Mutating a minibinder against a bacterial transcription activator effector binding domain

The target was a bacterial transcription activator effector binding domain-containing protein from Microbacteriaceae.

Target sequence: MLRALAVPVNVSERTMPAQPFLGQAIIVSVDDVDAVSNEDANQVFSALFAQLHGSGLGPSGQFWTALRAGDRGTVELVCCWPTFSSVPESACGPESFSGMLPSRTELVATWRPVEGEELPDGSLHPAIVGLFDSIADRDLSLGDVEVRQTVLGQSEDDYTVEVSITVSR

Starting binder: KISKKELIKIAIILFFKLKEKYSDAEGDSEDYKKAAKEIIEFLEDLYDEAEDEEDKELIKAFILMVLLSFFII

The structures and binding effects described here came from computation, so they are plausible estimates rather than measurements.

1. K37M, in the binder's second helix, left predicted binding unchanged. The lysine had only grazed target V30 and D31, and methionine grazed V30 alone. A few contacts shifted elsewhere, but so marginal a side chain probably had little to lose. The starting design remained the current lead.

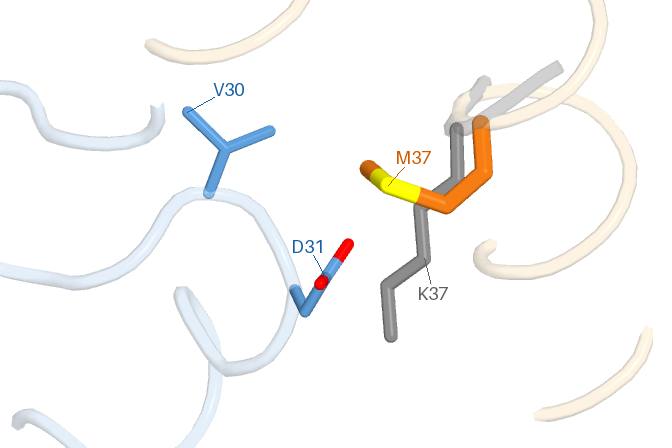
K37M near target V30 and D31, with the old side chain gray, the new one orange and target residues blue. These views use one predicted model apiece and draw its polar contacts as dashes; a bond that most other predictions lack is treated as absent in the text.

2. I8A/F62L scored level with the current lead. In helix 1, binder I8 had rested against target F132, I135 and A136, which alanine no longer reached. Position 62, in helix 3, made no steady target contact with either side chain. The contacts did not explain why the loss was tolerated.

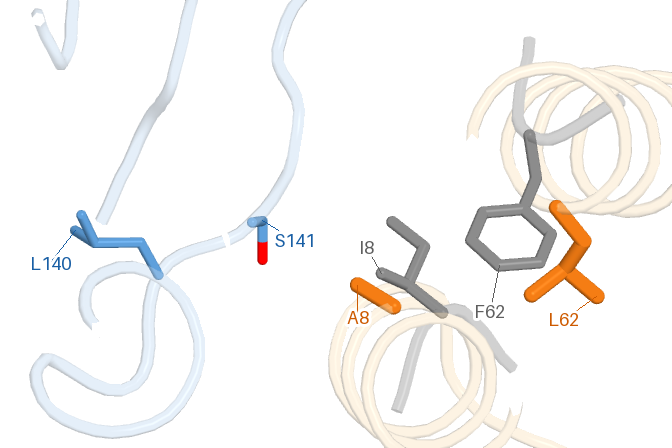
I8A/F62L with target L140 and S141, the old binder overlaid on the new pose.

3. Y32F, in helix 2, made no difference to expected affinity. Both rings lay against target G122, suggesting that the tyrosine hydroxyl added little.

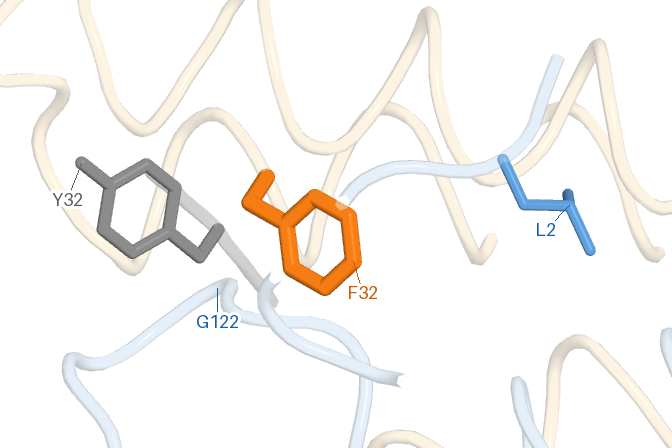
Y32F with target L2 and G122.

4. K5R was neutral by the score. Near the start of helix 1, lysine had touched target A136, D137 and D139, while arginine kept only A136. Despite the nearby acids, neither formed a salt bridge.

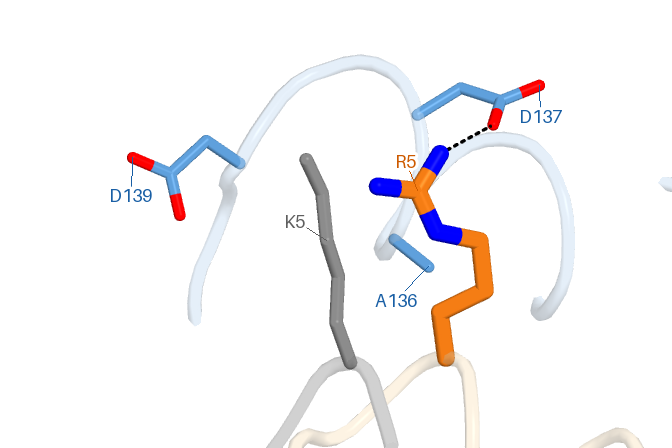
K5R with target A136, D137 and D139.

5. F62L/L64F/M65I/L68F, all in helix 3, was predicted to diminish binding and was dropped. The variant could not be placed reliably on the target, so its contacts were unknown. Before, binder L64 had sat against target L67, R68, A69, V145 and V147, M65 against I128 and F132, and L68 against L67, I128 and V147. Two rigid rings and a β-branched side chain may have fitted this largely hydrophobic surface poorly, but no single mutation could be blamed.

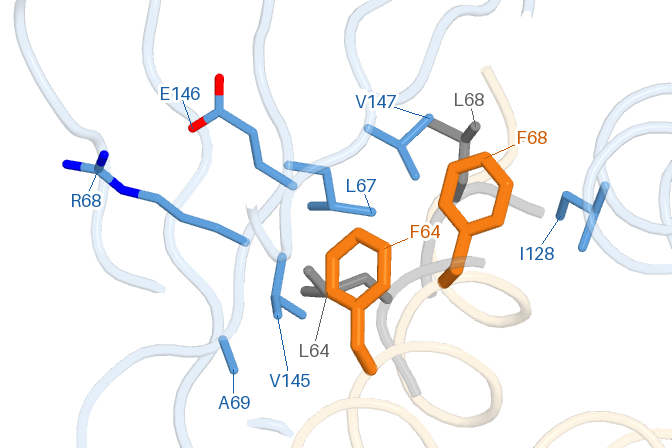
L64F and L68F with target L67, R68, A69, I128 and V145 to V147.

6. K4R/I8V/K37N/E57F brought no change in predicted binding. In helix 1, R4 settled against target S141, while the smaller V8 kept F132 but lost I135 and A136. Binder N37 stayed peripheral. In helix 3, F57 spread across target L142 to V145, where glutamate had met only V145. Gains and losses may have cancelled.

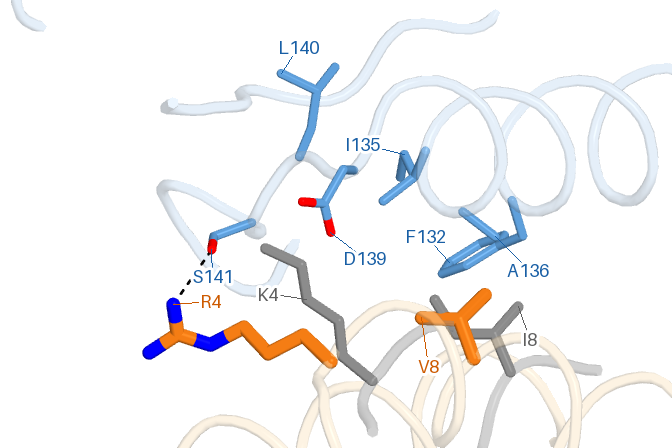
I8V and K4R with target F132, I135, A136 and D139 to S141.

7. F15V/I73Q tied with the current lead. Valine in helix 1 still reached target L124, as phenylalanine had. At the binder's C-terminus, glutamine gave up isoleucine's contact with target V151 and only brushed N38 and H125, so that hydrophobic contact seemed dispensable.

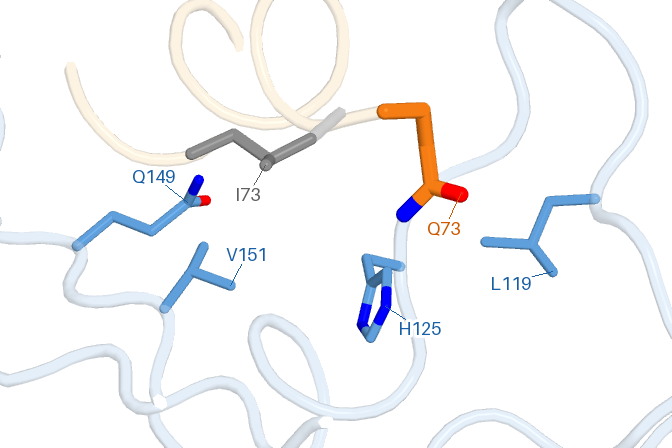
I73Q with target L119, H125, Q149 and V151.

8. A61V, in helix 3, was expected to enhance affinity and became the current lead. Alanine had hardly reached target F132, L142 and V145. Valine sat firmly against L142 and V145, and binder M65 gained a contact with target V147. The two extra methyl groups probably filled spare room between hydrophobic side chains.

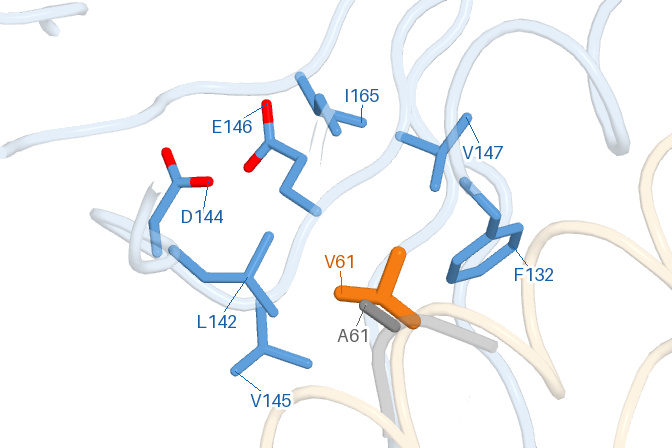
A61V with target F132, L142, V145 and V147.

9. L67Y, further along binder helix 3, was predicted to boost binding and was carried forward with A61V. Tyrosine preserved leucine's contacts with target V30 and V75 and added a hydrogen bond to the backbone of G73. It probably suited this site because its ring could cover the valines while its hydroxyl reached a polar partner.

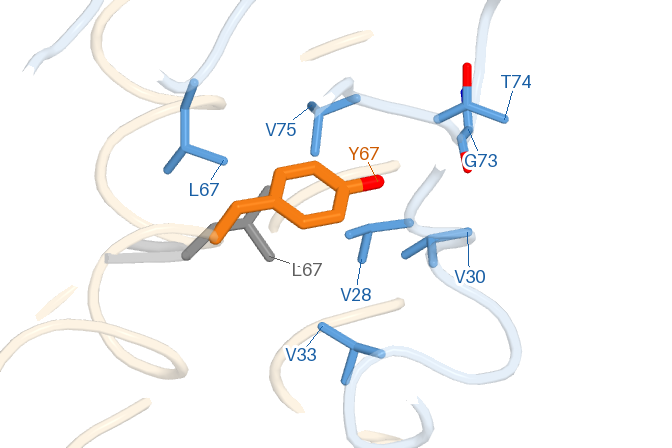
L67Y with target V30, G73 and V75.

10. F62W proved inferior by the score and was not kept. In the current lead, binder F62 now lay against target F132, and tryptophan did the same. The contacts did not account for the decline, though the larger ring may have disturbed the fit of helix 3.

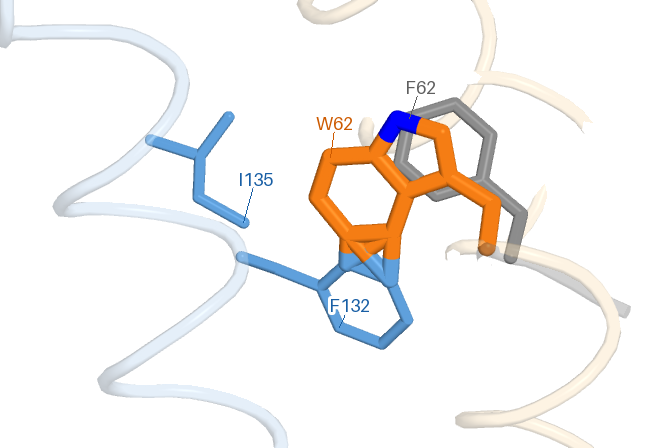
F62W with target F132 and I135.

11. D45K, in helix 2, left expected affinity where it was. The aspartate's salt bridge to target R72 vanished, and lysine found no steady partner. Binder E44 and D48 also lay by R72, which may have made the third acid redundant.

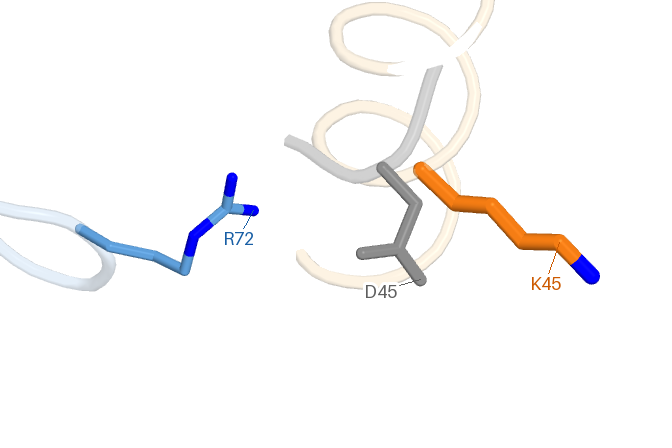
D45K with target R72.

12. With F15W, predicted binding held steady. Binder F15 had touched target L124 and I128, whereas tryptophan kept only L124. Together with the valine in variant 7, this suggested that the position accepted hydrophobic side chains of very different sizes.

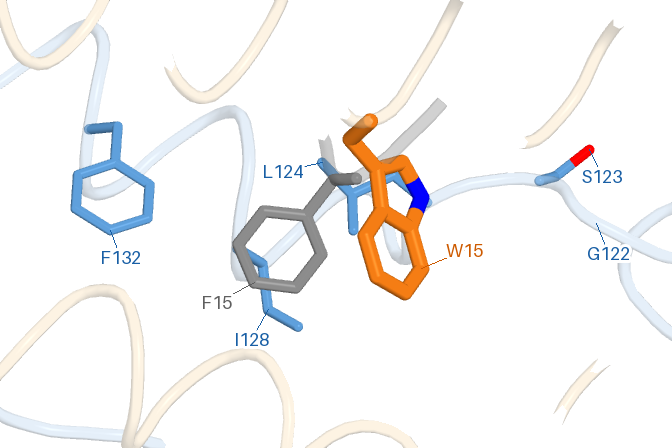
F15W with target L124, I128 and F132.

13. E57D/V61I/M65F/I72F was no better or worse by the score. In helix 3, D57 kept target V145, and I61 extended valine's reach to E146, V147 and I165. F65 retained methionine's contacts with target I128, L131, F132 and V147 and added V163 and I165. In the binder's tail, F72 met target H125. Why this broader contact brought no predicted gain was unclear.

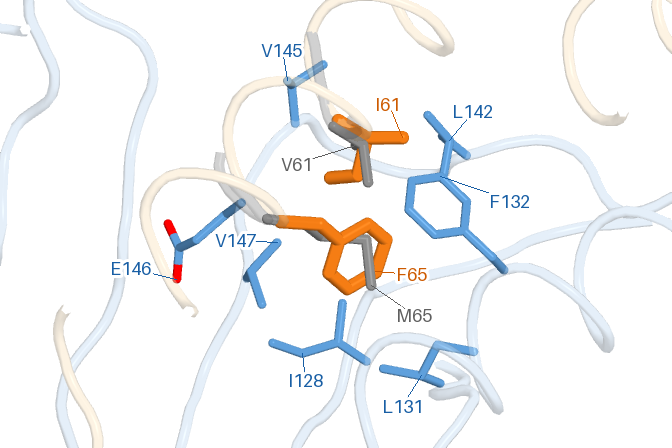
M65F and V61I with target I128, L131, F132, L142, V145 and V147.

14. K19S/K60L was superior by the score and joined A61V and L67Y in the current lead. In helix 1, K19 had only skimmed the target loop from G122 to L124. Serine nestled against S123 and L124 and hydrogen-bonded to the L124 backbone, perhaps because a short side chain let the loop approach. In helix 3, L60 kept lysine's contact with target V145 but lost A69. The binder's F71 also gained a backbone hydrogen bond with target Q149. Neither mutation was tested alone, so the credit belonged to the pair.

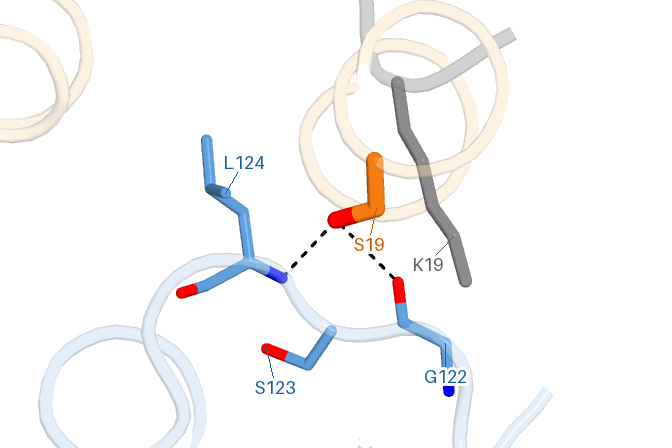
K19S with target G122, S123 and L124.

15. D45Q had no effect on predicted binding. Glutamine only brushed target R72, where aspartate had formed a salt bridge. As in variant 11, this charge pair appeared optional.

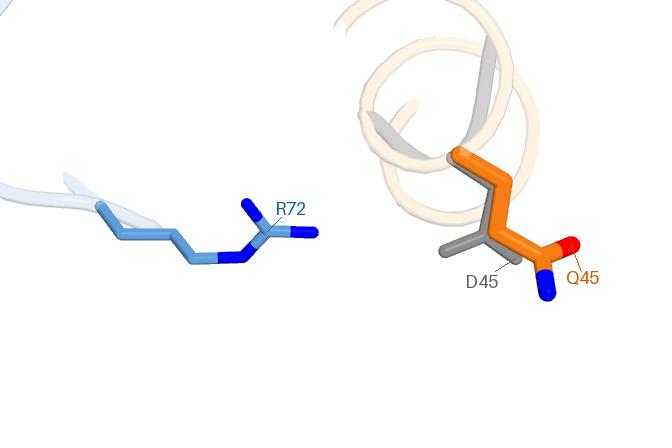
D45Q with target R72.

16. E54K/I72F matched the current lead in expected affinity. Early in helix 3, lysine lost glutamate's hydrogen bond to target S141. In the tail, F72 kept a backbone hydrogen bond with target N38 and added contacts with P120, V151, Y159 and V161. Meanwhile, binder S19 and L68 lost side-chain contact with target L124 and I128, respectively, so the changes may have offset one another.

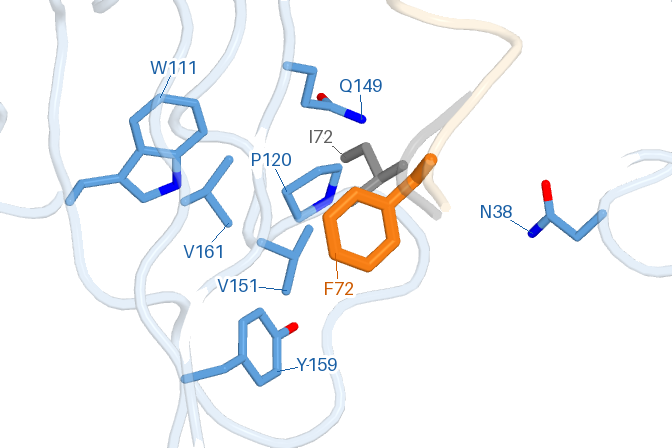
I72F with target N38, P120, V151, Y159 and V161.

17. K33I, in helix 2, neither boosted nor diminished predicted binding. Isoleucine still lay against target V33 and D34 but could not form lysine's salt bridge with D34. That charge pair apparently contributed little.

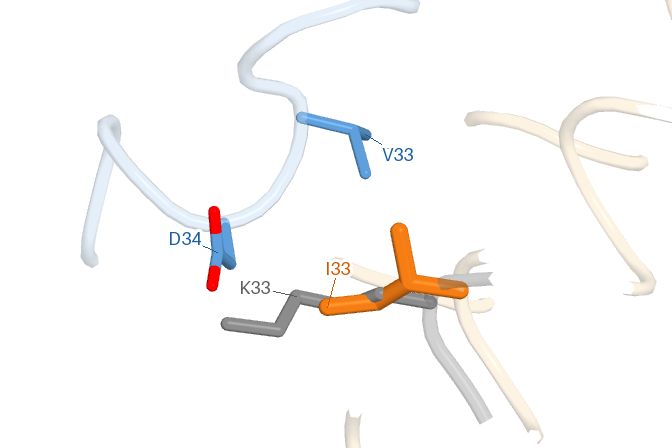
K33I with target V33 and D34.

18. K4R/I12K/E57D/M65F was expected to enhance affinity and was kept. In helix 1, R4 retained the hydrogen bond to the target L140 backbone but lost the salt bridge with D139. K12 stayed against target F132, as isoleucine had, and added a salt bridge with D133. Lysine can serve both roles, having a hydrocarbon stem and a charged tip. In helix 3, D57 still met target V145, and F65 covered I128, L131, F132 and V147, as methionine had. The new salt bridge was a plausible contributor, but no variant isolated it.

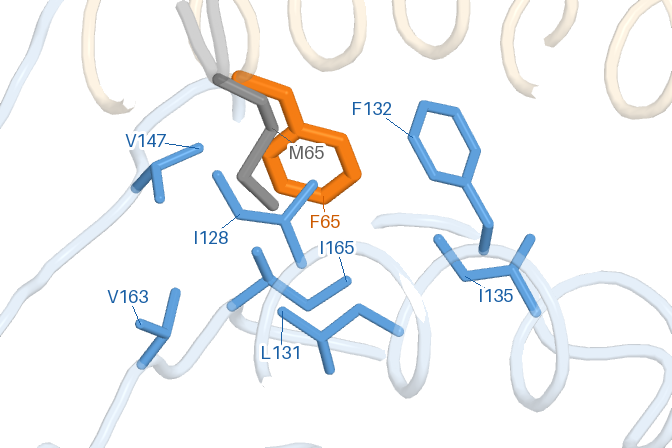
M65F with target I128, L131, F132 and V147.

Variant 18 was the best design overall, far superior to the start by the score and with a confidently predicted interface. It carried K4R/I12K/K19S/E57D/K60L/A61V/M65F/L67Y.

Final binder: KISRKELIKIAKILFFKLSEKYSDAEGDSEDYKKAAKEIIEFLEDLYDEAEDEEDKDLILVFILFVYLSFFII

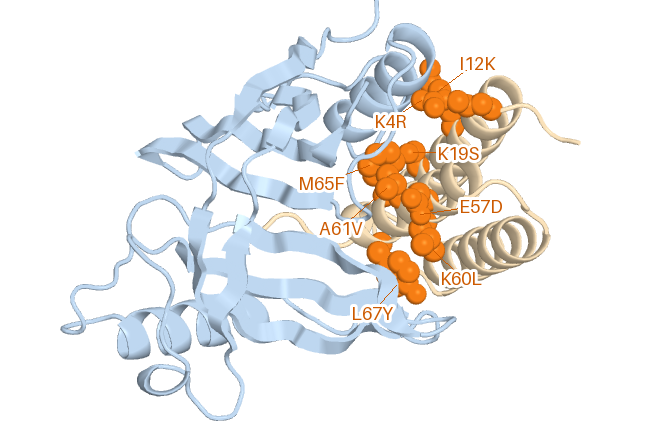
The final complex, with the target pale blue, the binder pale orange and side chains that differ from the start as orange spheres.

The predictions favored a hydrophobic face on binder helix 3 as the core of the interface. Valine at 61 suited target L142 and V145, leucines at 64 and 68 covered the surface around target L67, and methionine or phenylalanine at 65 fitted against I128, L131 and F132. Tyrosine at 67 combined contact with target V30 and V75 with a hydrogen bond to the G73 backbone. Beyond the helix, binder F71 lay against target V28, V36 and L77.

On helix 1, the favored designs had serine at 19 beside the target L124 backbone and lysine at 12 between F132 and D133, although each arrived with other mutations. Binder positions 8 and 15 and the last two residues tolerated substitution, and the salt bridges from K33 and D45 were expendable.

The predictions argued against tryptophan at 62 and against the combined F62L/L64F/M65I/L68F rebuild of helix 3. Adding contacts through extra bulk did not reliably help, and the clearest single gains came from filling a small hydrophobic gap and reaching a backbone hydrogen-bond partner.